Nanobody variants against a Bacteroidales DUF3791 domain-containing protein

The nanobody covers a mostly helical surface of a DUF3791 domain-containing protein from Bacteroidales. This surface mixes acidic side chains and an arginine with a set of hydrophobic and aromatic residues.

Target sequence: MTQDIQFQIECLATELTEMLMAEYDWDIRHALDELYSSTTFAKLNDPECGLYYQGAVYIFQFLKSEIETGKIA

Starting nanobody sequence: QLQLVESGGGLVQAGGSMRLSCAASGSISGWVMGWHRQAPGKQRELVAAILNDRTYYDDSVKGRFTISRDNTKNTVYLQMNSLKVEDTAVYYCARIWDAFSNSAYWGQGTQVTVSS

Co-folded model of the target and the binder:
């Protein structure tokens, strides 16, 4: 994984953390635990997937679906 | 590459106060920054975290510790009040991404020793 891609994923992770906190009224720790354990986050880190080229709003829809239904979409 | 240096630890009597600093080599704005600690024979644990104006504290330190940051100095602080012997540990600063991905370089940290 290149440094530019790693930087983008870290920025997205930060944005997704803030979005989880706002959407579910979670504290930082709960949001981080949910994000880092999610299949959505695993796919975000998968170089074969390319999800890191998408914006946080798009990715968050998969994360919401996963949290609420157990399925990414 | 972001470099983080912890400082401010030492020996303090129970009931005392101490302030830890974490100086970053670059901007910390927009990152989730955290203080962790590891007591002898125990697992490293997240003590406090900060993202913008939002903070998190472990229940064991809530009301006694305050995390803050100064983005103009690229520095994160941990103000520790009403210290207890069980707060004795090596304290580490890290970006939460690095800590949660198990890719963090846990440097020397800063030793806090609370004597009764």
């Amino acid at each position: 994984m290149t440094q530019d891609i790693q930087f983008q994923i870290e920025c997205l992770a930060t944005e997704l953390t803030e979005m989880l906190m706002a959407e579910y009224d979670w504290d930082i720790r709960h949001a981080l635990d949910e994000l880092y354990s999610s299949t959505t986050f695993a796919k975000l880190n998968d170089p074969e997937c390319g999800l890191y080229y998408q914006g946080a709003v798009y990715i968050f829809q998969f994360l919401k679906s996963e949290i609420e239904t157990g399925k990414i979409a | 590459q972001l470099q983080l240096v912890e400082s401010g630890g030492g020996l303090v009597q129970a009931g005392g106060s101490m302030r830890l600093s974490c100086a970053a080599s670059g901007s910390i704005s927009g990152w989730v920054m955290g203080w962790h600690r590891q007591a002898p024979g125990k697992q490293r644990e997240l003590v406090a975290a900060i993202l913008n104006d939002r903070t998190y504290y472990d229940d064991s330190v809530k009301g006694r510790f305050t995390i803050s940051r100064d983005n103009t100095k690229n520095t994160v602080y941990l103000q520790m009040n009403s210290l207890k012997v069980e707060d004795t540990a090596v304290y580490y600063c890290a970006r939460i991404w690095d800590a949660f991905s198990n890719s963090a370089y846990w440097g020397q940290g800063t030793q806090v020793t609370v004597s009764s």

Residues are numbered sequentially along each chain, not by an antibody scheme. All structures and outcomes here are computed rather than measured, with the effect of each substitution inferred from a predicted interface.

In the starting design, Trp31 in the binder's CDR1 lies against the target's Phe7, Glu10 and Cys11. CDR2 covers the target's Glu18, Met21, Ile28 and Arg29, while CDR3 reaches from the region around Glu10 to Leu32, Tyr36 and Phe41.

Taken together, Arg54 to Trp and Tyr56 to Met in CDR2 are predicted to make the nanobody bind less tightly than the starting design. Arg54 originally rests on the target's Met21 and Ile28, and Tyr56 on its Ile28 and Arg29. The variant cannot be placed reliably on the target, and the loss cannot be assigned to either substitution alone.

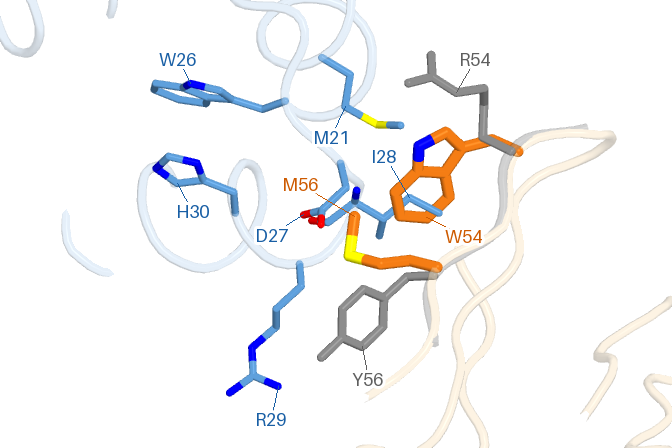
Arg54 to Trp and Tyr56 to Met, laid onto the earlier pose, with old side chains gray, new ones orange and target residues, including Met21, Ile28 and Arg29, blue. Dashes in these pictures mark polar contacts in a single prediction; the text counts only contacts that most of the models share.

For the Tyr56 to Glu variant, predicted affinity declines, and no dependable binding pose emerges. A carboxylate could in principle pair with the target's Arg29, but that apparently does not make up for losing the ring that covers Ile28 and Arg29.

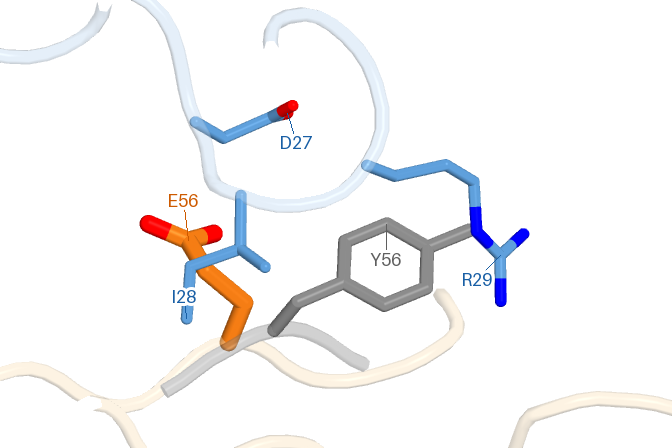
Tyr56 to Glu beside the target's Asp27, Ile28 and Arg29.

If Tyr56 to Arg is tested, it is expected to come out behind the running best, still the starting design. Its placement is also uncertain. With both charges faring poorly here, the missing tyrosine is the likelier common cause.

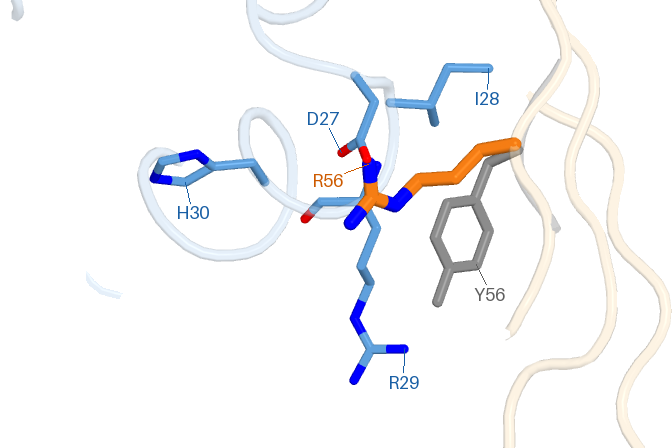
Tyr56 to Arg, laid onto the earlier pose, near the target's Asp27, Ile28, Arg29 and His30.

Following Phe100 to Ser in CDR3, the nanobody is predicted to bind more strongly. The phenylalanine lies against the target's Leu32 and Tyr36, whereas the serine makes no lasting contact. Elsewhere, the binder's Ala49 and Leu51 gain contact with the target's Ile28. The binder's Trp97 picks up the target's Leu32 while giving up Ile9 and Glu10, hydrogen bond included. Removing the bulky ring may let the loops settle more comfortably. This variant becomes the running best.

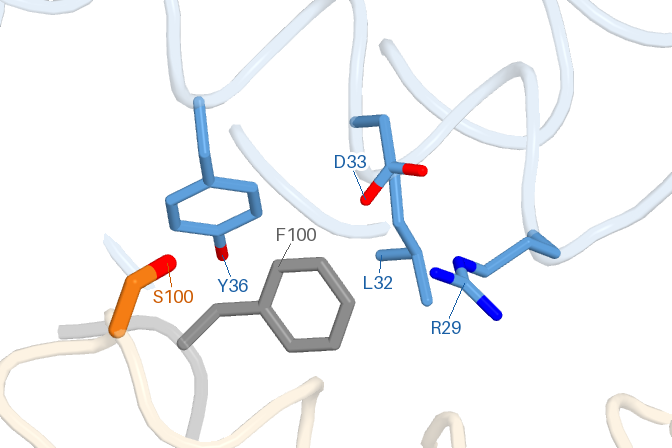
Phe100 to Ser with the target's Arg29, Leu32, Asp33 and Tyr36.

Versus the running best, the CDR2 pair Asn52 to Leu and Arg54 to Leu is predicted to bind far worse. Beforehand, Asn52 hydrogen bonds to the target's Glu18, and Arg54 lies along its Met21 and Ile28. The variant has no trustworthy pose. Leucine cannot supply that hydrogen bond, which may contribute, but the two substitutions are not tested separately.

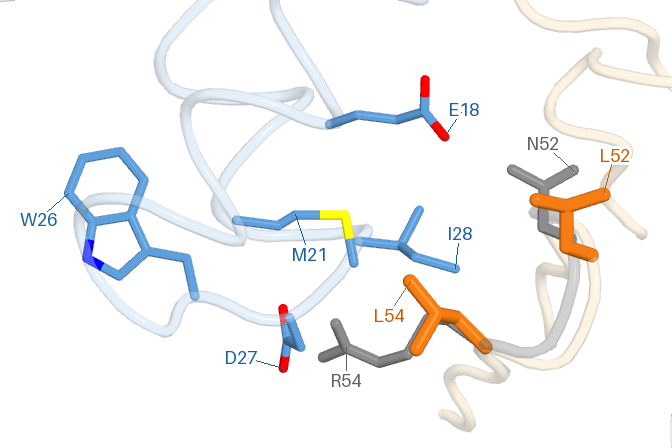
Asn52 to Leu and Arg54 to Leu, laid onto the earlier pose, near the target's Glu18, Met21 and Ile28.

Taken alone, Trp31 to Tyr in CDR1 is expected to bind less tightly than the running best. Tryptophan spreads over the target's Phe7, Glu10 and Cys11, while tyrosine only grazes the first two. The binder's Leu51 also loses the target's Ile28. The smaller ring probably covers too little of this helix.

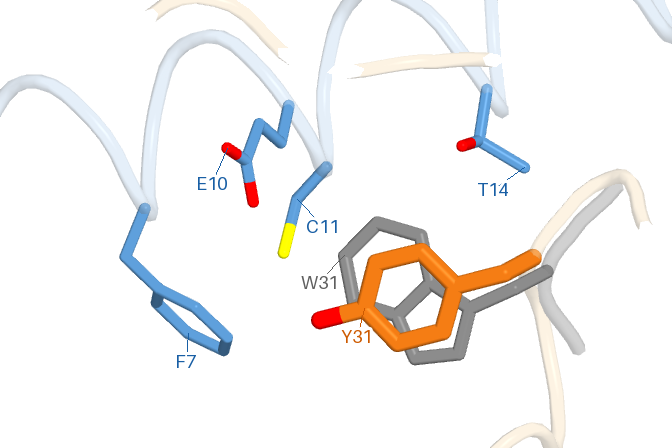
Trp31 to Tyr with the target's Phe7, Glu10, Cys11 and Thr14.

For the Tyr56 to His variant, computed affinity falls. In the running best, Tyr56 contacts the target's Asp27, Ile28 and Arg29 and hydrogen bonds to that arginine. Histidine keeps only the packing against Arg29. The binder's Arg54 and Trp97 also lose the target's Ile28 and Tyr36, respectively. A ring alone seems insufficient without tyrosine's reach and hydrogen bond.

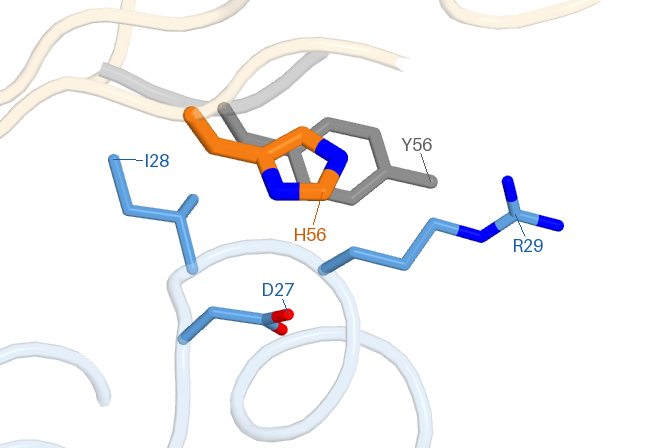
Tyr56 to His beside the target's Asp27, Ile28 and Arg29.

If Arg95 to Thr is applied to CDR3, predicted binding drops sharply. Arg95 forms a salt bridge with the target's Glu10, and the variant finds no convincing pose. Threonine is short and neutral, so loss of the charge pair is a plausible cause.

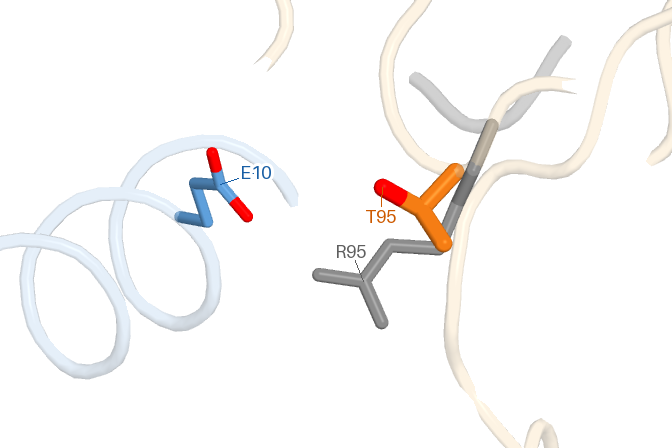
Arg95 to Thr with the target's Glu10.

Following Tyr105 to His in CDR3, the nanobody is modelled to bind about as strongly as before. Tyrosine only brushes the target's Glu10, and histidine has no consistent contact, so there seems little to lose in this design. The binder's Trp97 gains contact with the target's Phe41, without evident benefit. Tyr105 stays.

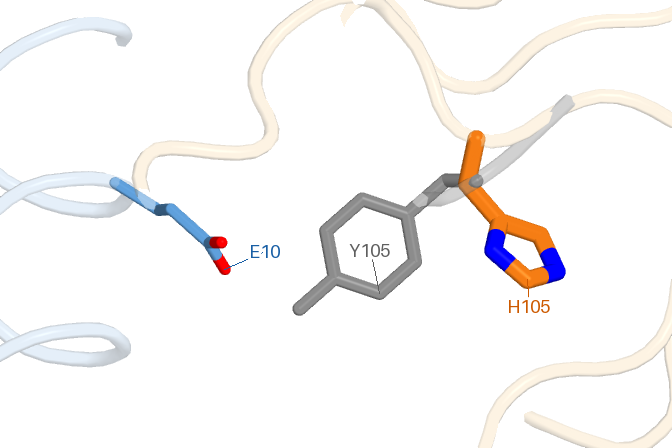
Tyr105 to His with the target's Glu10.

Versus the running best, Trp97 to Tyr in CDR3 is predicted to bind about equally well. Tryptophan sits against the target's Leu32 and Tyr36. Tyrosine instead meets the target's Glu10, Ala13, Tyr36 and Phe41 and adds a backbone hydrogen bond to Tyr36, while the binder's Arg54 loses the target's Ile28. The wider contact brings no clear gain, and the substitution is not carried forward.

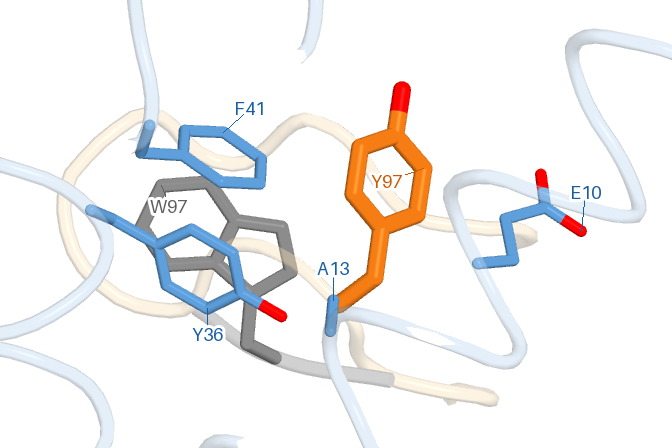
Trp97 to Tyr, with the old binder laid onto the new pose, among the target's Glu10, Ala13, Tyr36 and Phe41.

If Ile96 to Arg is applied to CDR3, predicted binding goes down. Isoleucine lightly touches the target's Leu32 and Tyr36, and arginine packs against Leu32, so the contacts alone do not explain the decline. Placing a charge beside a hydrophobic side chain may be the cost.

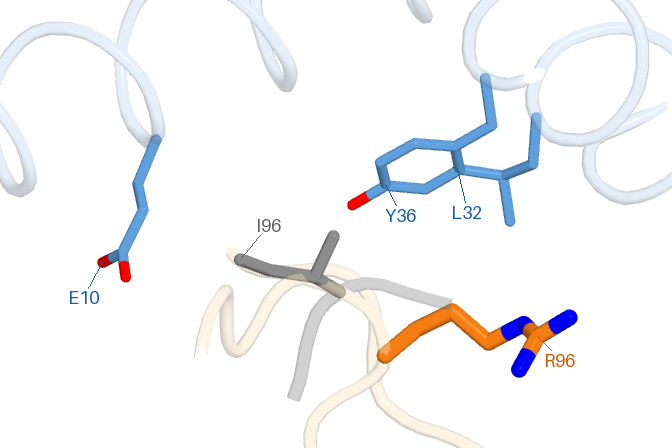
Ile96 to Arg with the target's Glu10, Leu32 and Tyr36.

On its own, Arg95 to Asn is expected to bind far less tightly than the running best, and the complex cannot be modelled with confidence. Asparagine is polar but, like threonine, cannot form the salt bridge to the target's Glu10. Both results suggest that this position needs arginine's charge, its length, or both.

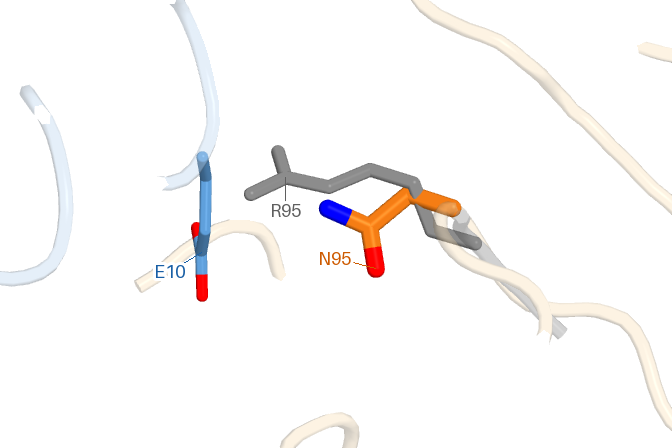
Arg95 to Asn with the target's Glu10.

For the Leu51 to His variant in CDR2, predicted affinity declines. Leucine lies against the target's Glu18 and Ile28, whereas histidine contacts Met21. The neighbouring binder residue Asn52 loses its hydrogen bond to Glu18, although the binder's Trp31 gains the target's Thr14. A rigid, polar ring may fit this partly hydrophobic spot poorly.

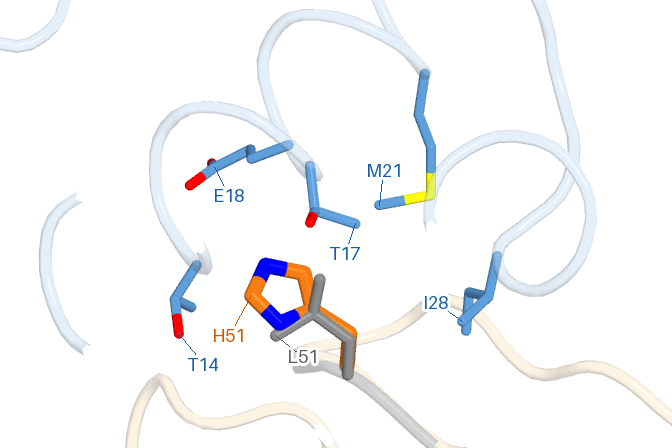
Leu51 to His with the target's Thr14, Thr17, Glu18, Met21 and Ile28.

If Trp97 to Thr is tested, it is predicted to come out ahead of the running best. Threonine trades tryptophan's packing on the target's Leu32 and Tyr36 for contact with Glu10 and a backbone hydrogen bond to Tyr36. The binder's Ala99 now also rests on that tyrosine. Since Tyr97 makes such a backbone bond without a gain, the smaller side chain may be what helps. Thr97 joins Ser100 in the running best.

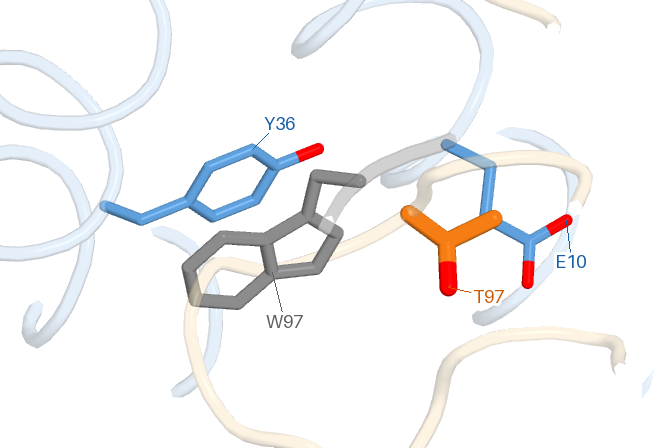
Trp97 to Thr, with the old binder laid onto the new pose, beside the target's Glu10 and Tyr36.

Following Leu51 to His on this new background, the nanobody is predicted to bind much more weakly. This time histidine keeps leucine's contacts with the target's Glu18 and Ile28, adds Met21 and hydrogen bonds to Glu18. However, the binder's Asp58 loses a salt bridge to the target's Arg29, and its Ala99 leaves the target's Tyr36. On both backgrounds, accommodating histidine appears to disturb other parts of the interface.

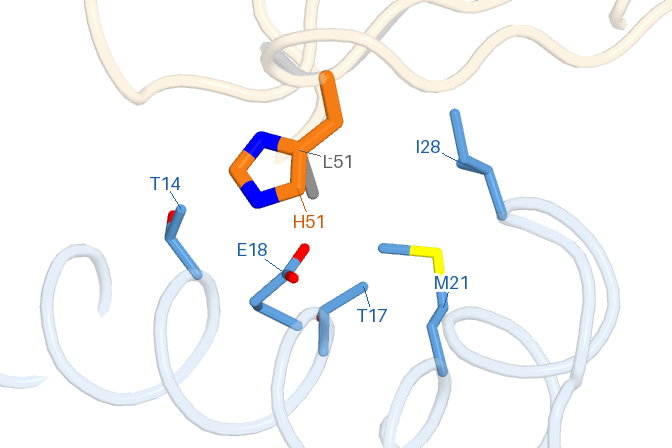
Leu51 to His among the target's Thr14, Thr17, Glu18, Met21 and Ile28.

Versus the running best, the CDR3 pair Asp98 to Gly and Ser100 to Gly is predicted to bind better. Asp98 has a backbone hydrogen bond to the target's Tyr36, which Gly98 only skims, and the binder's Ala99 loses its contact there. Neither serine nor glycine at position 100 holds on to the target. These contacts do not account for the gain. Glycine may relieve loop strain, or it may help to remove a negative charge that lies near the target's Glu10 in the starting design. Neither substitution can be credited alone, and both are kept.

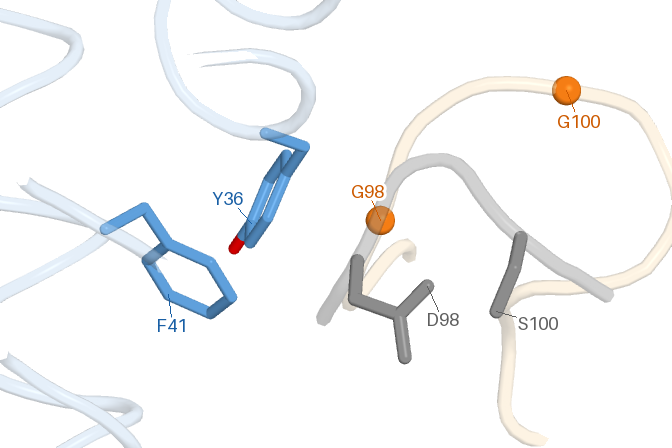
Asp98 to Gly and Ser100 to Gly with the target's Tyr36 and Phe41.

The best design overall carries Trp97 to Thr, Asp98 to Gly and Phe100 to Gly. It is predicted to bind far better than the start, and its interface is modelled with confidence.

Final nanobody sequence: QLQLVESGGGLVQAGGSMRLSCAASGSISGWVMGWHRQAPGKQRELVAAILNDRTYYDDSVKGRFTISRDNTKNTVYLQMNSLKVEDTAVYYCARITGAGSNSAYWGQGTQVTVSS

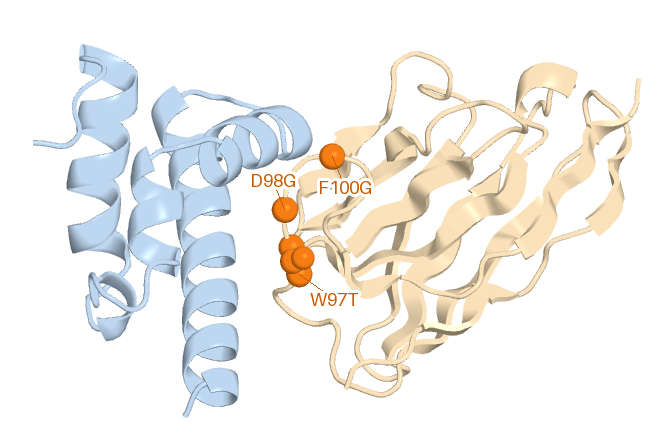
The whole final complex, with the target pale blue, the binder pale orange and the side chains that differ from the start as orange spheres.

Against this target, the predictions favor a binder with a long, positive side chain at position 95 to pair with the target's Glu10, and a broad tryptophan at 31 over the target's Phe7, Glu10 and Cys11. In CDR2 they favor tyrosine at 56 against the target's Asp27 to Arg29, and an aliphatic leucine at 51 between the target's Glu18 and Ile28. The binder's Asn52 and Arg54 also look worth keeping, though they are changed only in paired substitutions. In the final model, the binder's Asp58 adds a salt bridge to the target's Arg29, and its Tyr105 a hydrogen bond to the target's Glu10.

At CDR3 positions 97, 98 and 100, the predictions favor small, uncharged residues, even at the price of some direct contact. They disfavor short neutral residues at 95, arginine at 96, histidine at 51, tyrosine at 31, and a charged side chain or smaller ring at 56.